# Substitutions in a minibinder directed at the XisI protein

The starting design was a helical minibinder of 68 residues, and it had no confidently modelled position on its target, the XisI protein of Cyanophyceae. All structures and outcomes described here were computed rather than measured, and real binding may differ.

Target sequence: MEPQPSTSLTQHIQPNEMVPIEICQQAIIETLLESIPVNLIPDTLQVVSVFDRQRDRYQLLCQGWVKEEKRVFYPVIHIEIIHGKVWIQHNQSDLDIGEALSNHGIPKSQIVLGLYPPSIRQLNPTYAVQH

Starting binder sequence: QKEEAEEKFKLYYKLHDIFNYLRRVIYLNEGKRGAVAKVLNFLYKRFGGYFDQFMREQFESLMRLVEV

A model of the two together, with the target as the first chain:
Amino acid sequence: MEPQPSTSLTQHIQPNEMVPIEICQQAIIETLLESIPVNLIPDTLQVVSVFDRQRDRYQLLCQGWVKEEKRVFYPVIHIEIIHGKVWIQHNQSDLDIGEALSNHGIPKSQIVLGLYPPSIRQLNPTYAVQH
Amino acid sequence: QKEEAEEKFKLYYKLHDIFNYLRRVIYLNEGKRGAVAKVLNFLYKRFGGYFDQFMREQFESLMRLVEV
């Protein structure tokens, strides 16, 4: 019989209510680990995770070499928790990270599209603008 | 007003998504710089009038990658 803390928390979450930081951390990590491609990049490249739960900075990096000559090193996704909100700061993947995080239990009203300027964030009120 | 804002966000989102895709193409495929440059020029001709400063900087960053 498995413990049911996440199931219990999911059942109690009301629409538009902010979820606790621990749920955000878990959702971010699960979302990012599920987004790592298995067979979609050359085998000389890898996507690595850098998760700092103490400072709430979560990043996937793509690194390696193309044709043994070109260094590849770039952030794929960078997410932070700032004042209880989940900030999508960078997204170089094909994934709609906001939708993916929402599917893992973070309401969109607790997510900020930090990759866009504030004036653009205001055009989509489904997400939080800032805090 | 809502419809106009929603259409602007969709265009902005789509352009940003395309720029991210083109950046990945450049990172992963050395031989595609010419093709990416053609796409960038088309996007600028068609949508450049809608670029704000942030989108213009993204476009210019990509143009520099294809020139090298």

Each round applied one or more substitutions to the template, meaning the best design so far, and compared the result with it. Substitutions always refer to the binder.

## Round 1: E30D + F54Q

Edited by E30D + F54Q, the binder was predicted to bind less strongly. The pair shortened an acidic loop residue and replaced an aromatic ring in the third helix with an amide. Neither design had a reliable pose, so no contact could explain the decline, and the template was kept.

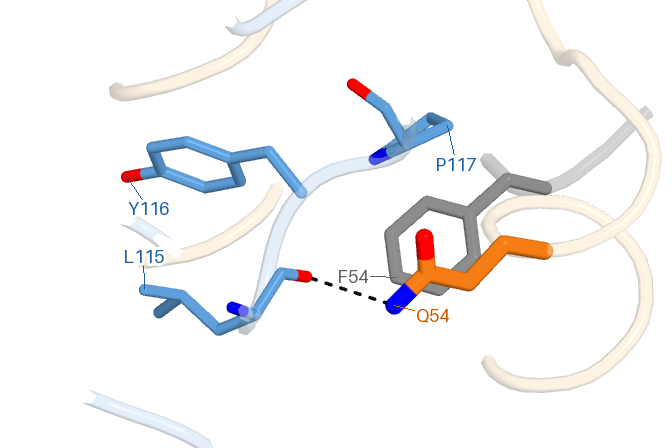
F54Q near target Leu115, Tyr116 and Pro117, with the old side chain in gray, the new one in orange and target residues in blue. Dashes in these pictures mark polar contacts in a single prediction; the text counts only contacts that most of the models share.

## Round 2: I26E

When I26E was introduced, predicted binding weakened. A branched hydrocarbon in the first helix had given way to a charged side chain, but with the binder still unplaced, the cause remained unknown. The substitution was discarded.

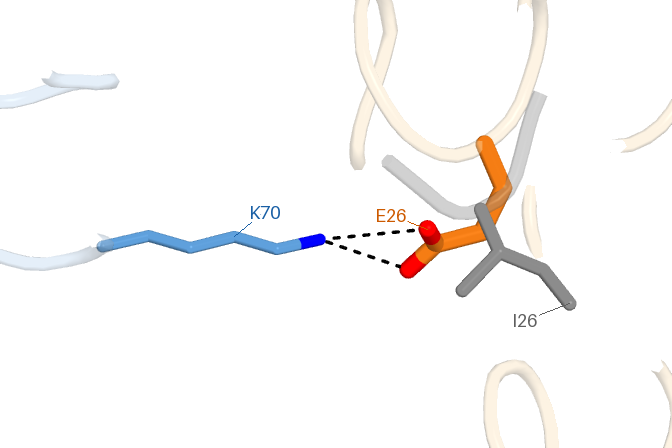
I26E beside target Lys70.

## Round 3: A5S + Y27E + E30P

The A5S + Y27E + E30P variant underperformed the template in the prediction. It added a hydroxyl and exchanged a ring for an acid in the first helix, and placed a rigid proline in the following loop. No dependable pose emerged to separate these effects, and none of the changes was kept.

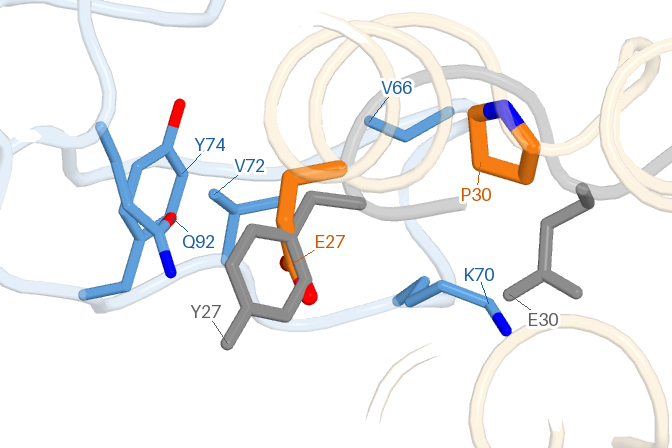
Y27E and E30P with target Val66, Lys70, Val72, Tyr74 and Gln92.

## Round 4: F9G + R24Y + Y27V

Once F9G + R24Y + Y27V was in place, the binder was expected to bind more loosely. The first helix lost two aromatic rings and a positive charge while gaining a ring at position 24. Glycine also tends to destabilize helices, but the uncertain placement allowed no firm explanation. The template stood.

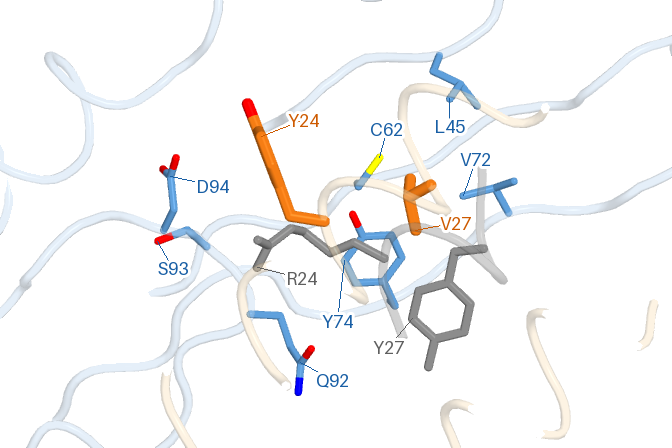
R24Y and Y27V with target residues including Val72, Tyr74, Gln92 and Asp94.

## Round 5: R23M

With R23M, the binder was predicted to bind about as strongly as before. Removing this charge from the first helix left the pose unresolved, and the template retained Arg23.

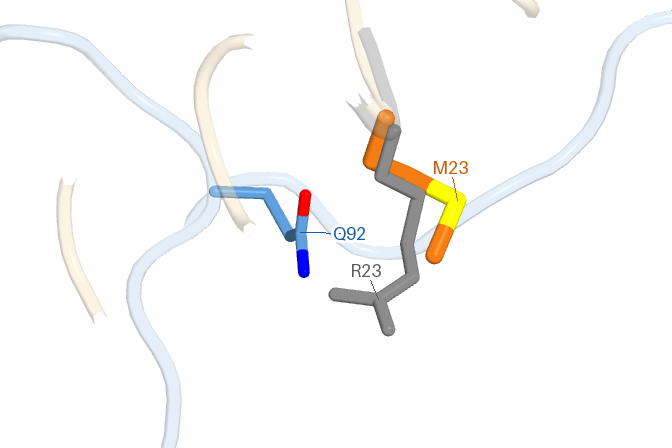
R23M beside target Gln92.

## Round 6: R24K + R33V

Introducing R24K + R33V left predicted binding about the same. The first change preserved a positive charge in the first helix, and the second removed one from the second helix. The binder still lacked a definite site, and neither was retained.

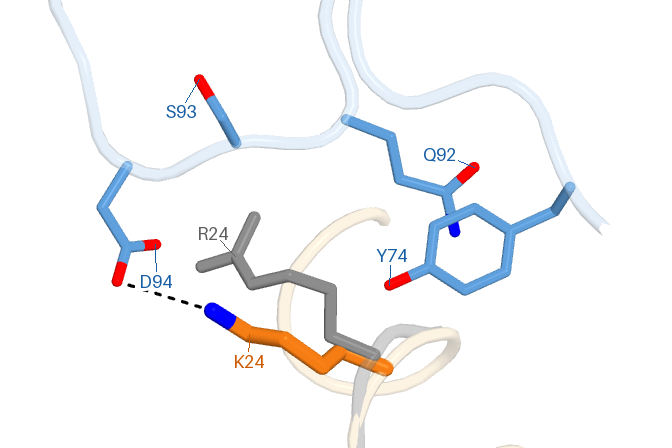
R24K with target Tyr74, Gln92, Ser93 and Asp94.

## Round 7: A5D

The A5D variant outperformed the template in the model and replaced it. The binder now had a credible pose, with Asp5, early in the first helix, resting against target Leu123. That contact hardly explained the gain, since an acid is no natural partner for leucine. Aspartate near a helix's amino terminus can stabilize it, which may have contributed.

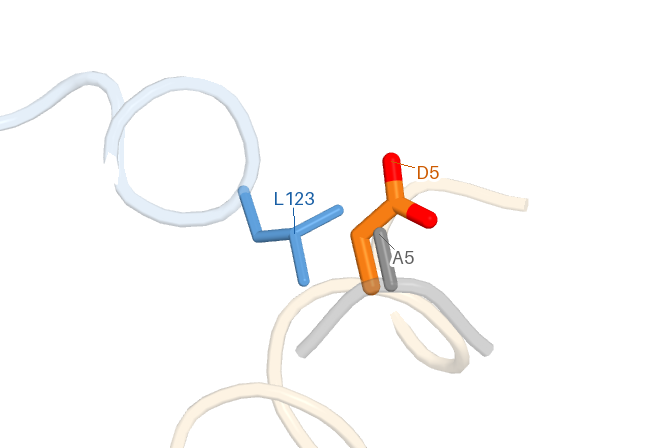
A5D beside target Leu123.

## Round 8: Y27I

Once Y27I was made, the binder was computed to bind more tightly. Binder Tyr27 had leaned on target Tyr74. Ile27 kept that contact, also packed against Val72, and formed a backbone hydrogen bond with Lys70. The compact, branched side chain probably let this end of the first helix settle closer to the target's strands. The variant became the template.

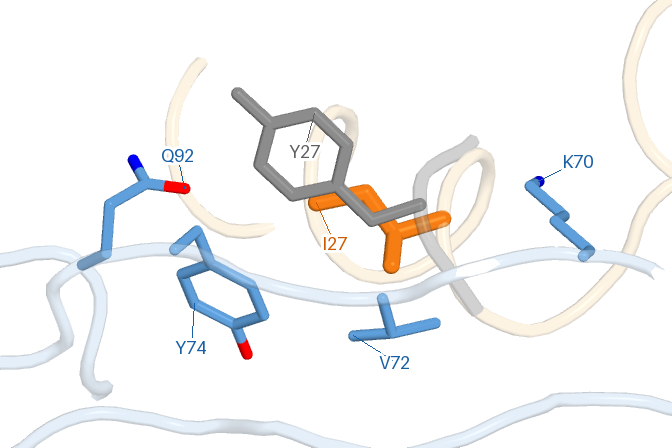
Y27I with target Lys70, Val72, Tyr74 and Gln92.

## Round 9: F9V

Edited by F9V, the binder was expected to bind less strongly. Phe9, in the first helix, had lain among target Leu113, Tyr116, Ile120, Leu123 and Asn124, whereas valine reached only Leu123. Binder Lys8 also lost its contact with Leu123, and binder Tyr13 switched its hydrogen bond from target Asp96 to Asn124. Valine was apparently too small for this largely hydrophobic patch, and Phe9 stayed.

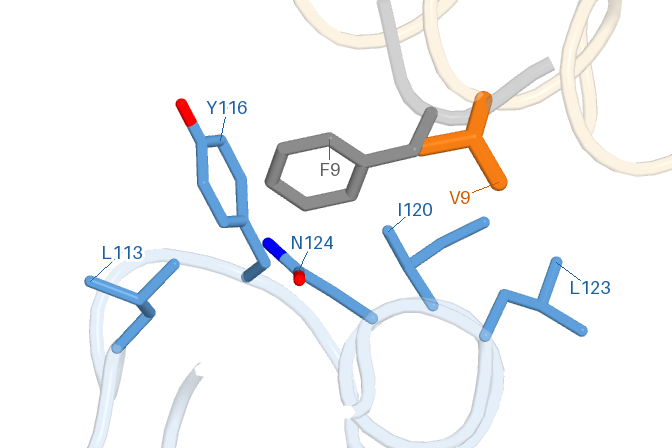
F9V with target Leu113, Tyr116, Ile120, Leu123 and Asn124.

## Round 10: D17N + I26L + E57D

When D17N + I26L + E57D was introduced, predicted binding improved, and all three were carried forward. In the first helix, Asp17 had grazed target Ser93 while Asn17 made no lasting contact, and Leu26 kept the backbone hydrogen bond that Ile26 had made with target Lys70. Position 57, in the third helix, remained clear of the target. The contacts did not account for the gain.

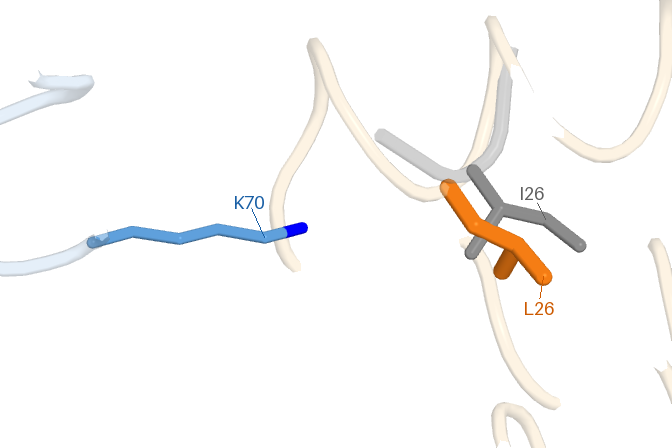
I26L beside target Lys70.

## Round 11: H16F

In the prediction, the H16F variant performed like the template. Both rings packed from the first helix against target Leu115 and Tyr116, suggesting that either could cover this surface and that greater hydrophobicity added little. His16 was retained.

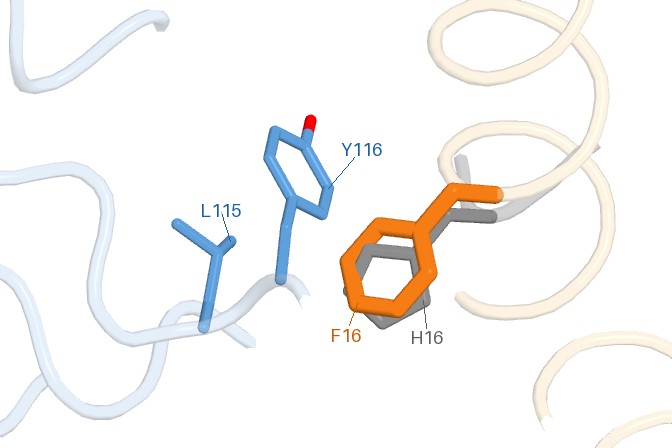
H16F with target Leu115 and Tyr116.

## Round 12: K8I

Once K8I was in place, the binder was expected to bind as before. Lysine and isoleucine both lay against target Leu123, and the hydrocarbon stem of lysine presumably served as well as a fully nonpolar side chain. The template was unchanged.

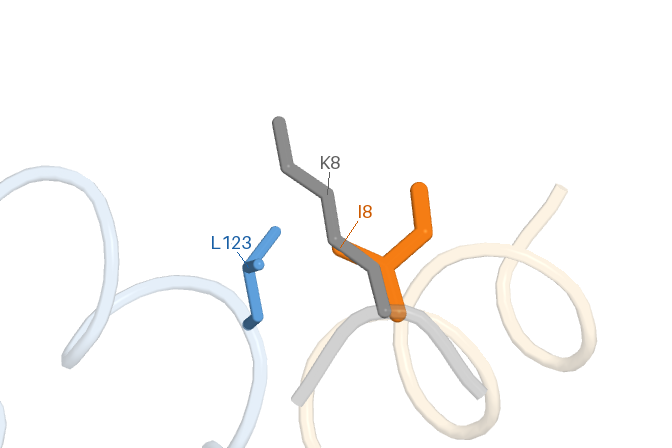
K8I beside target Leu123.

## Round 13: D52L

With D52L, the binder was predicted to bind less strongly. Asp52, in a loop, had only brushed target Pro117 and Ile120. Leu52 packed on Ile120, as binder Phe54 now did too, but binder Tyr12 left target Tyr116 and Pro117 and met Leu123. The added packing may have displaced Tyr12 from a better position, and the substitution was dropped.

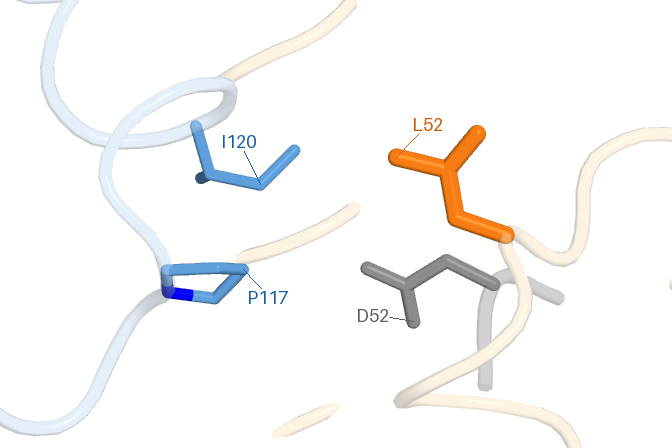
D52L with target Pro117 and Ile120.

## Round 14: Y21R + F54H

Introducing Y21R + F54H improved predicted binding, and the pair entered the template. Tyr21, in the first helix, had made no persistent contact, whereas Arg21 formed a salt bridge with target Asp94. His54 packed on target Pro117 as Phe54 had, although binder His16 lost contact with Leu115. The new charge pair was a plausible cause, but neither substitution was tested alone.

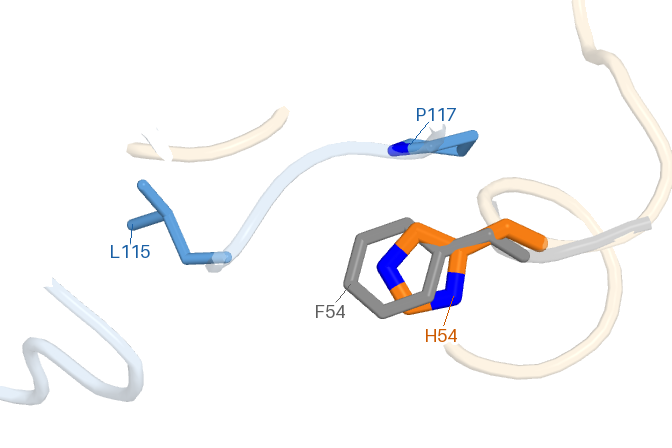
F54H with target Leu115 and Pro117.

## Round 15: K8L + Y13Q + L28Y

The K8L + Y13Q + L28Y variant was computed to outperform the template and succeeded it. Leu28, at the end of the first helix, had scarcely reached target Leu45 and Val66. Tyr28 packed against Ile41, Pro42 and Leu45 and hydrogen-bonded to Tyr74, a good match for a ring with a polar tip.

Other contacts thinned. Leu8 only skimmed target Leu123, Gln13 gave up the hydrogen bond from Tyr13 to Asp96, and binder Arg23 stopped packing on Gln92. Tyr28 may have outweighed these losses, though its effect was not isolated.

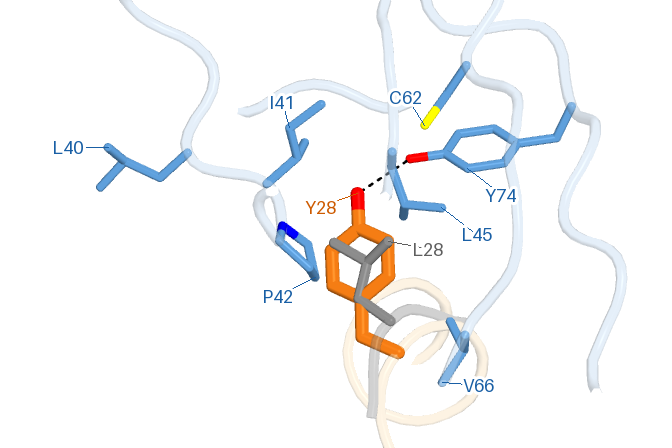
L28Y with target residues including Ile41, Pro42, Leu45 and Tyr74.

## Round 16: E30D + N41E + R64K

Once E30D + N41E + R64K was made, predicted binding was much as before. The shorter Asp30 preserved the loop's salt bridge with target Lys70, so either acid seemed adequate in this pose. Binder positions 41 and 64, in the second and third helices, made no stable target contact before or after. None was carried forward.

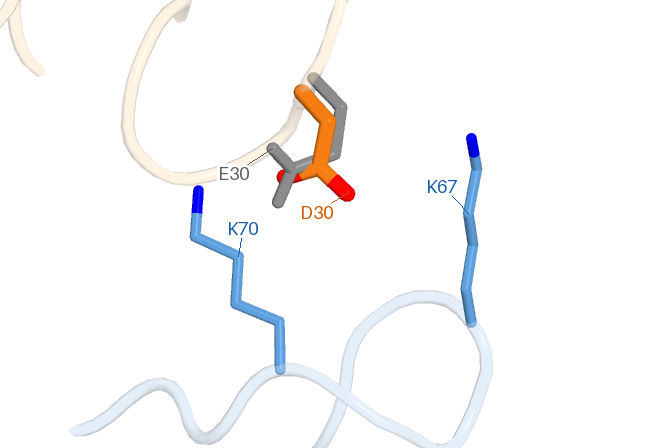
E30D with target Lys67 and Lys70.

## Round 17: R24Y + Y28E + E30G

Edited by R24Y + Y28E + E30G, the binder was predicted to bind far less strongly. Arg24 had hydrogen-bonded to the side chain and backbone of target Gln92, packed on Gln92 and Ser93, and paired with Asp94; Tyr24 merely grazed Tyr74. Glu28 kept none of the contacts of Tyr28, and Gly30 could not bridge to Lys70.

Binder Leu26 also lost its backbone bond with Lys70, and Ile27 its packing on Val72. The large decline probably reflected several neighboring anchors failing together, and the variant was rejected.

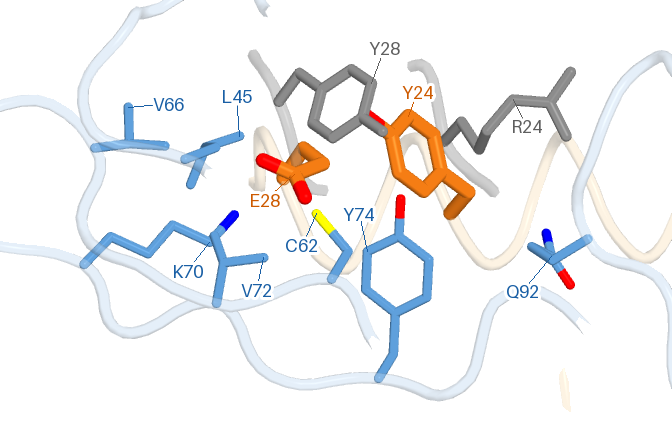
Y28E and R24Y with target residues including Leu45, Val72, Tyr74 and Gln92.

## Round 18: R23E

When R23E was introduced, predicted binding weakened. Arg23 had made only marginal contact with target Gln92, and Glu23 gained a hydrogen bond to it. However, binder Arg24 no longer packed on Ser93, and Tyr28 drew away from Ile41 and Pro42. The charge reversal seemed to buy one bond at the expense of nearby packing, so Arg23 stayed.

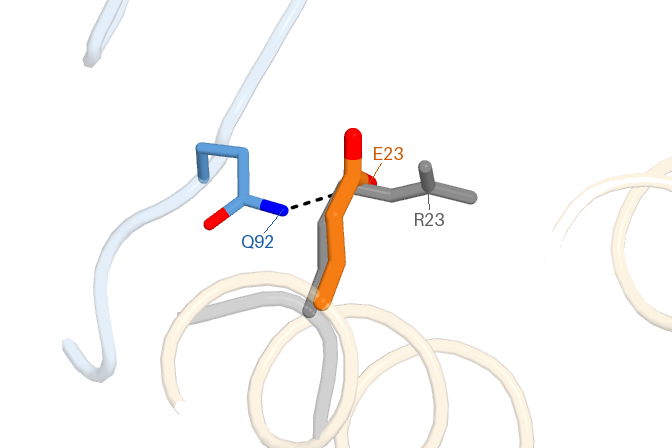
R23E beside target Gln92.

## The final design and what the target favored

The best design came from round 15 and carried A5D + K8L + Y13Q + D17N + Y21R + I26L + Y27I + L28Y + F54H + E57D. It had a confidently modelled interface and was predicted to bind far better than the start.

Final binder sequence: QKEEDEELFKLYQKLHNIFNRLRRVLIYNEGKRGAVAKVLNFLYKRFGGYFDQHMRDQFESLMRLVEV

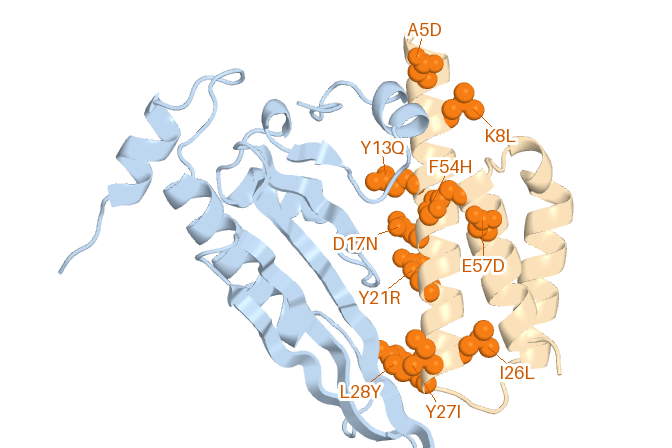
The whole final complex, with the target in pale blue, the binder in pale orange and side chains that differ from the start as orange spheres.

The predictions favored an interface carried by the binder's first helix. At one end, they favored a large aromatic at position 9 against target Leu113, Tyr116, Ile120 and Leu123, and aspartate over alanine at position 5. Rings at positions 12 and 16 covered target Tyr116, while His54 reached Pro117 from the third helix.

In the middle, the favored chemistry was polar: binder Asn20 hydrogen-bonded to target Asn91 and Gln92, Arg24 to Gln92, and Arg21 and Arg24 both paired with Asp94. At the far end, the models favored isoleucine at position 27 against target Val72 and Tyr74, and tyrosine at 28 against Ile41, Pro42 and Leu45. Target Lys70 engaged an acid at position 30 and made backbone hydrogen bonds with positions 26 and 27.

The predictions argued against shrinking Phe9, placing leucine at 52 or glutamate at 23, and removing the contacts of positions 24, 28 and 30 together. A new contact was not enough when established ones were lost along with it.